Mutating a nanobody against the transcriptional regulator Nlp

The target was Nlp, a DNA-binding transcriptional regulator from an unclassified Candidatus Accumulibacter. Its sequence, which may represent one domain of the protein, was: MEPADIQCALKKARTSQAEIARKLGVSPTTVTYVVTGKSTSRRIATAIAAATGLTLDVLWPGRYSTPKETA

The starting binder was a nanobody (VHH) of 120 residues: EVQLVESGGGLVQPGGSLRLSCTTSTSLLRLNAMGWYRQAPGKQRELVASISKSGTIYYADSMKGRFTISRDNARNTVFLEMNNLTTEDTAVYYCNAEFSRGEYDIDDYWGQGTQVTVSS

A model of the two together, with the target as the first chain:
Amino acid sequence: MEPADIQCALKKARTSQAEIARKLGVSPTTVTYVVTGKSTSRRIATAIAAATGLTLDVLWPGRYSTPKETA
Amino acid sequence: EVQLVESGGGLVQPGGSLRLSCTTSTSLLRLNAMGWYRQAPGKQRELVASISKSGTIYYADSMKGRFTISRDNARNTVFLEMNNLTTEDTAVYYCNAEFSRGEYDIDDYWGQGTQVTVSS
Repeated sequence: MEPADIQCALKKARTSQAEIARKLGVSPTTVTYVVTGKSTSRRIATAIAAATGLTLDVLWPGRYSTPKETA
Repeated sequence: EVQLVESGGGLVQPGGSLRLSCTTSTSLLRLNAMGWYRQAPGKQRELVASISKSGTIYYADSMKGRFTISRDNARNTVFLEMNNLTTEDTAVYYCNAEFSRGEYDIDDYWGQGTQVTVSS
């Protein structure tokens, strides 16, 4: 999804990037970086997915795959 | 170089309780957050609970009311108290430490995992 679509999904869920930041104890800027793909944080990304009711793969395709490696 | 060691997993009957522990090689106050994830066979690793450096606690909605995260900063240890367990809670539980060197540089450190099996 594009960052704007993610932000829209948060608004539709009656929450915000700032609210996600408060719940996790991180700065709003850090949440913005995860939304735009400038940074990866499984903790922040998972909280956004739960809030929007979407999966990580829908929000950020291929960015947060479950580790299934033999190594 | 953060090393994590989990303990406390095992076999428990439905309705039972377990307490997981995770000891880190560094001060908890140097980390952004500590947390617990779990991964059942064939499923994605999911966040169960986290506690930030400042003490802000998060629970995934599916674990709400049954699980409690806490920490002992003096012993560099984070705990996950799990109550009223069901077979759906069967998974490998991983301790996670989040470390940031900058706003763009966020690293996750993982333990080896501890198996929790809920079976009658």

The site on Nlp took in a helix end and the turn after it (R22 to G25), the helical residue Y33, a loop from K38 to S41, and the following helix, which carries R42, R43, T46 and A47. Numbering runs sequentially along each chain and follows no antibody scheme. All structures and changes in binding described here were computed, and none was measured in a laboratory.

In the starting model, the nanobody's CDR2 loop lay against target L24 and G25, while CDR3 reached target Y33, S41 and R43. Binder A33 in CDR1 and the framework residues Y37, L47 and W110 gathered around the target's R42 and R43. Each mutant was compared with the baseline, meaning the best design up to that point.

Y58D, in CDR2, scored below the starting design. The binder's tyrosine had rested against target L24, and with aspartate there the complex could not be placed reliably. A short, charged side chain is probably a poor substitute for an aromatic ring beside a leucine.

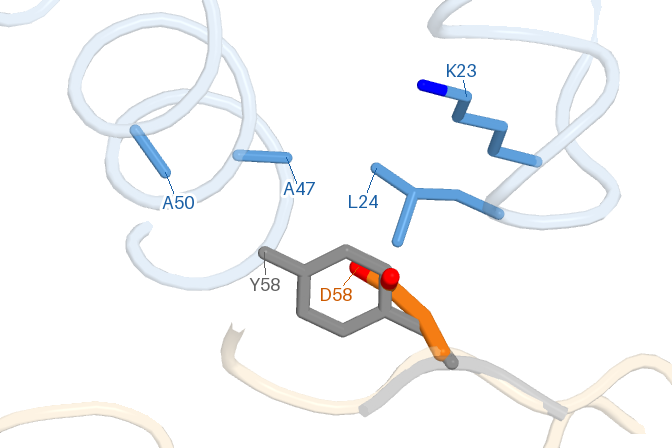
Y58D is overlaid on the earlier pose near target K23, L24, A47 and A50, with the old side chain gray, the new one orange and target residues blue. The close-ups each come from a single predicted structure, whose polar contacts are dashed; the text goes by what most predictions agree on, which may be fewer bonds.

E98N, in CDR3, was predicted to bind more weakly. The glutamate had made a hydrogen bond to target S41 and a salt bridge with target R43, whereas the mutant had no dependable pose. Asparagine is polar but shorter and neutral, which suggests that reach, charge or both mattered here.

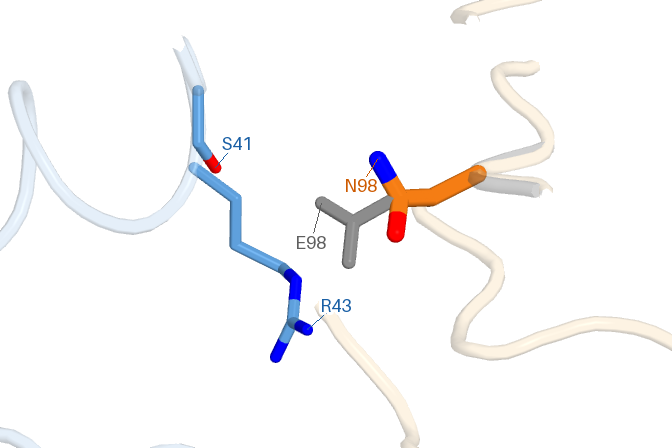
E98N is laid onto the earlier pose beside target S41 and R43.

I57Q+E103R scored above the starting design and became the baseline. In CDR2, binder residue 57 only grazed target K23, before and after. In CDR3, E103 had brushed target Y33 and S39, and the arginine brushed only Y33. Such faint contacts do not explain the gain, and neither mutation can be credited alone.

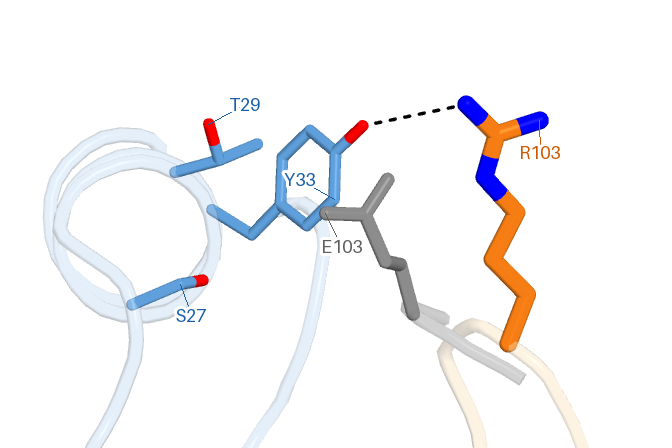
E103R is shown with target S27, T29 and Y33.

A33V+Y104H was computed to be strongly unfavorable. Binder A33 had sat against target R43, while Y104 in CDR3 had lain against target Y33 and K38 and used its backbone to hydrogen-bond to S39. The mutant's placement was uncertain. Branched valine may have crowded the arginine, or the smaller histidine ring may have covered its patch less well.

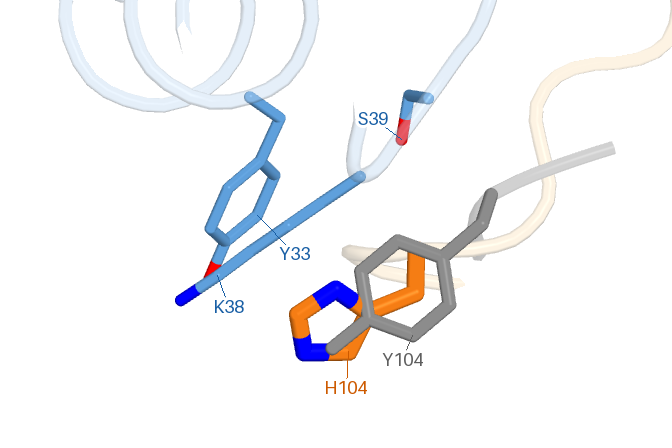
Y104H appears beside target Y33, K38 and S39.

T56S+Y104R scored below the baseline. In CDR2, threonine had packed against target L24 and G25, which serine, lacking its methyl group, hardly reached. Binder R104 kept the contact with target Y33 and the backbone bond to S39, and added a hydrogen bond to Y33, but no longer covered K38. Elsewhere, binder D108 gained a salt bridge with target R42, and binder Y58 traded target A47 for K23. The new polar contacts apparently did not repay the lost packing.

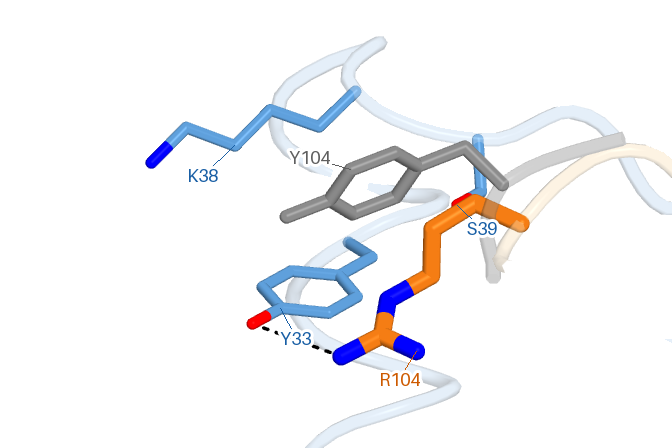
Y104R is drawn with target Y33, K38 and S39.

For S52P+E98N, the prediction was much weaker binding. Binder S52 in CDR2 had only skirted target L24, G25 and R43, while E98 had bonded to S41 and R43. No trustworthy pose emerged. E98N had already been unfavorable alone, and proline may have added to the cost by constraining the CDR2 backbone.

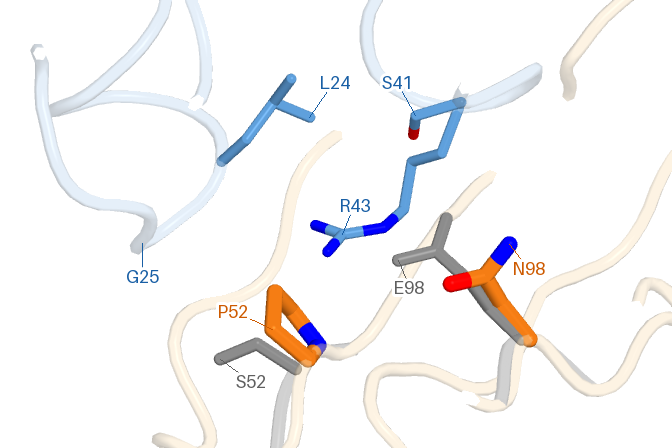
E98N and S52P are superimposed on the earlier pose near target L24, G25, S41 and R43.

T56Y+E98S scored far below the baseline. It put a bulky ring where threonine had fitted against target L24 and G25, and removed the carboxylate that had engaged target S41 and R43. Serine was probably too short to stand in for glutamate, but without a reliable pose or separate mutants the loss could not be apportioned.

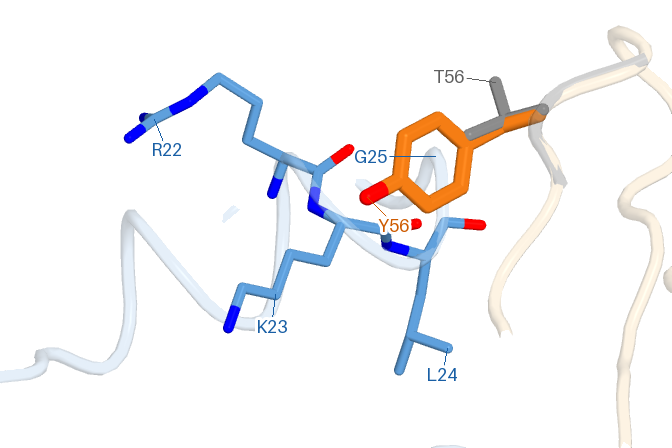
T56Y is set on the earlier pose beside target R22, K23, L24 and G25.

S50N+Y58N, both in CDR2, was computed to be highly unfavorable. In the baseline, binder S50 lay against target R43, and Y58 spanned target L24 and A47. The mutant did not settle into a clear binding position. As with aspartate earlier, a small polar residue at 58 plausibly left that nonpolar patch uncovered, though S50N may also have contributed.

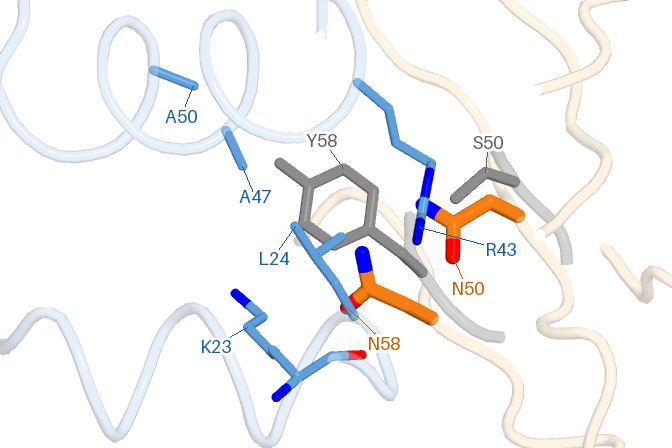
Y58N and S50N are shown among target K23, L24, R43, A47 and A50.

E98V+Y104G was predicted to bind far more weakly. Valine cannot make the glutamate's side-chain bonds to target S41 and R43, and glycine has nothing to lay against target Y33 and K38. The pose was uncertain, as might be expected if CDR3 had lost its hold at both places.

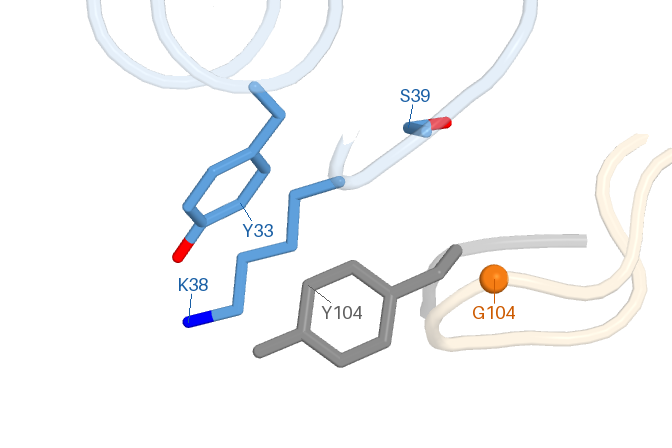
Y104G is overlaid on the earlier pose with target Y33, K38 and S39.

T56V+D108E was computed to be favorable, and both mutations joined the baseline. Valine, similar to threonine in shape but nonpolar, kept the packing against target L24 and G25. In CDR3, D108 had scarcely reached target R42, whereas glutamate, one methylene longer, formed a salt bridge with it. Binder S50 lost its packing against target R43. The longer acid is a plausible source of the gain, although neither mutation was tested alone.

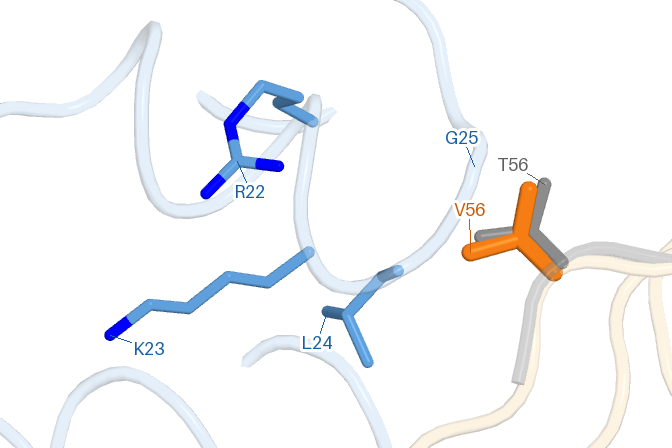
T56V appears with target R22, K23, L24 and G25.

Y104W scored far below this new baseline. Tryptophan still lay against target Y33 and K38, but the hydrogen bond from its backbone to target S39 was gone. The larger ring may have shifted the loop out of position, so even an exchange between aromatic residues can be costly.

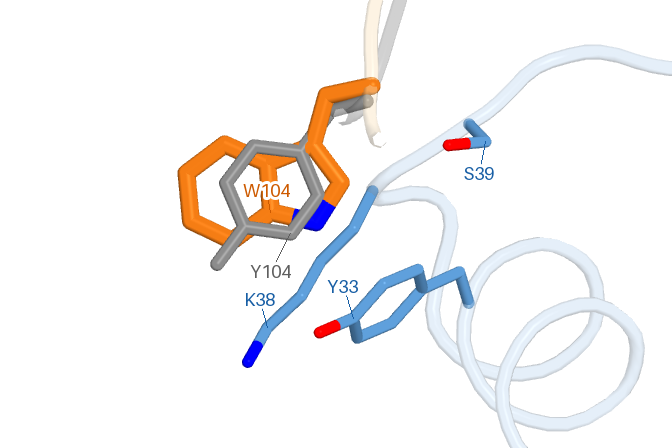
Y104W is shown next to target Y33, K38 and S39.

With N32I+S52F, binding was predicted to be much weaker. Binder N32 in CDR1 had made only glancing contact with target R43, while S52 by now sat against target G25. The mutant could not be positioned with confidence. A phenyl ring may not fit where serine approached the target's turn so closely, but an effect of N32I could not be excluded.

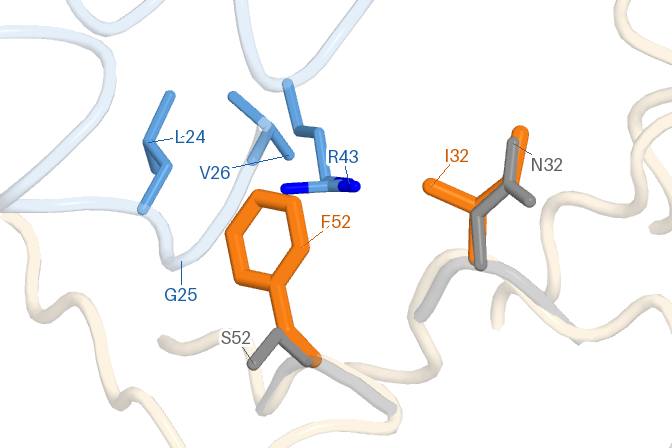
S52F and N32I are placed on the earlier pose near target L24, G25, V26 and R43.

A33S was predicted to bind more tightly and was carried forward. Serine rested against target R43 as alanine had, and the differences appeared around it. Binder S50 regained its packing against R43 and hydrogen-bonded to it, and the backbone of binder V56 also bonded to that arginine. Meanwhile, binder E98 lost its salt bridge and packing with R43. The added hydroxyl seems to have favored an arrangement in which CDR2 held the arginine.

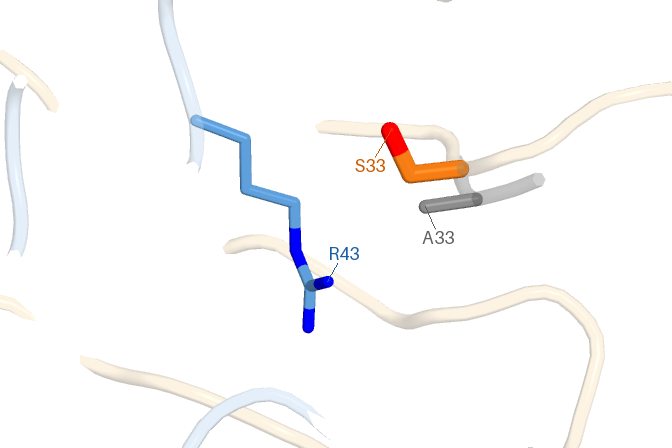
A33S is drawn beside target R43.

V56Y+Y58L scored below the baseline. Tyrosine at binder position 56 preserved the packing against target L24 and G25 and the backbone bond to R43. Leucine at 58, however, only skimmed target L24, R43 and A47, where the ring had packed against L24 and A47. This suggests that nonpolar character alone was not enough at 58, though the mutation was not isolated.

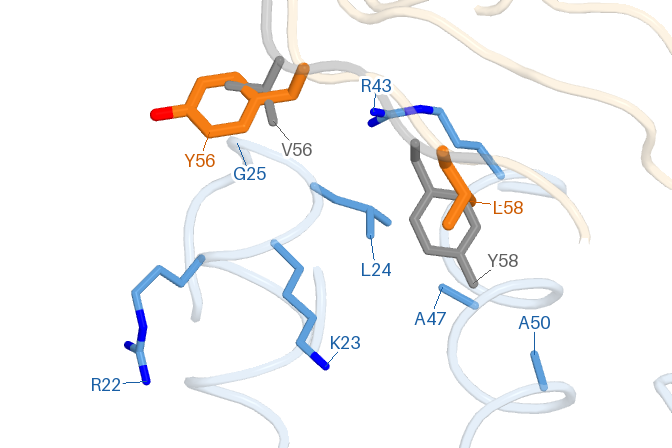
V56Y and Y58L are shown with target residues including L24, G25, R43 and A47.

I51W+E98W was computed to be very unfavorable. Binder I51 in CDR2 had been marginal to the interface, near target R43. E98, even without its salt bridge, had hydrogen-bonded to target S41 and the backbone of R42 and R43. A carboxylate suits the exposed backbone amides at the start of a helix, and tryptophan cannot fill that role. The mutant had no credible pose, and either large ring could also have caused crowding.

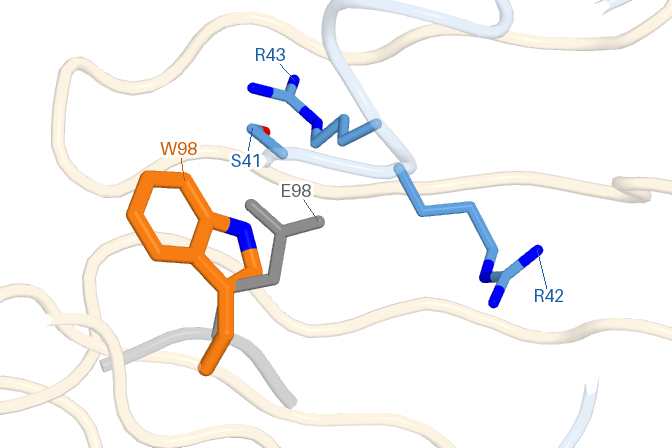
E98W is laid over the earlier pose at target S41, R42 and R43.

V56Y+I106S scored far below the baseline. Binder Y56 packed against target K23, L24 and G25 and bonded to the backbone of R22, but its own backbone bond to R43 was lost. In CDR3, I106 had lightly touched target T30 and S39 to S41, and serine gained a hydrogen bond to the backbone of T40. Binder Y58 also lost target A47, and Y104 lost its bond to target S39. The new bonds apparently came at the expense of more useful contacts.

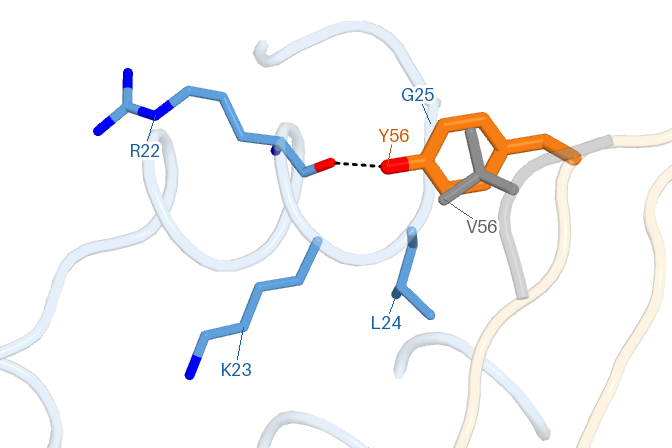
V56Y appears against target R22, K23, L24 and G25.

Y58D, made again on the current baseline, was predicted to bind far more weakly. The tyrosine had covered target L24 and A47, and aspartate again left the pose unresolved. As a single mutation that was unfavorable in two backgrounds, it gave the clearest evidence for keeping this ring.

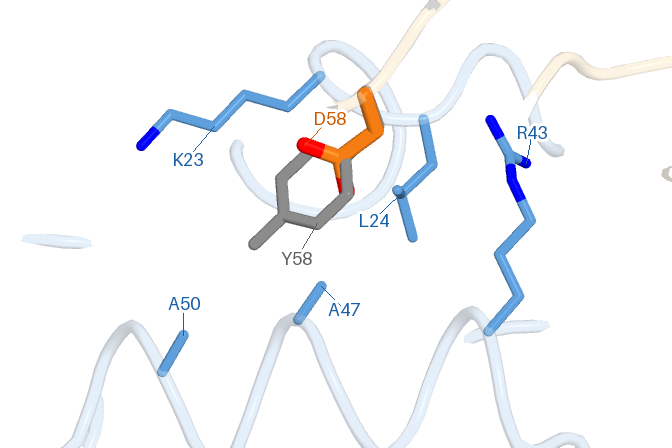
Y58D is superimposed on the earlier pose among target K23, L24, R43, A47 and A50.

The best design was A33S+T56V+I57Q+E103R+D108E. It scored far above the start, and its interface was predicted with moderate confidence. Its sequence was: EVQLVESGGGLVQPGGSLRLSCTTSTSLLRLNSMGWYRQAPGKQRELVASISKSGVQYYADSMKGRFTISRDNARNTVFLEMNNLTTEDTAVYYCNAEFSRGRYDIDEYWGQGTQVTVSS

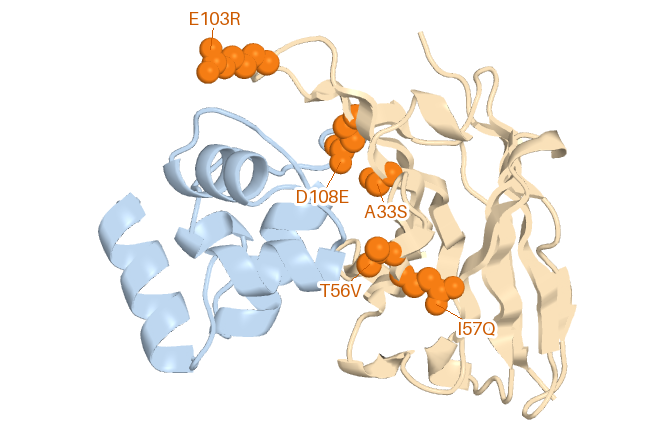
The whole final complex is shown with the target pale blue, the binder pale orange and the side chains that differ from the start as orange spheres.

For this target, the predictions favored a binder that surrounds R42 and R43 and covers the patches on either side. Target R43 was best accommodated by small serines at binder positions 33 and 50, together with the backbone of residue 56. Target R42 was met by the framework rings Y37 and W110 and by a glutamate at 108, long enough for a salt bridge. The best-supported binder side chains were glutamate at 98 for target S41 and the adjoining helix backbone, tyrosine at 58 for target L24 and A47, and tyrosine at 104 for target Y33 and K38, with its backbone bonded to S39. A compact, branched residue such as valine suited position 56.

The predictions disfavored replacing binder E98, shrinking Y58, or exchanging Y104, even for a larger aromatic. Bulky residues at 51, 52 and 56, and proline at 52, also look best avoided, although they were seen only in paired mutations. New hydrogen bonds were no guarantee of a predicted gain when the packing of the two tyrosines was disturbed.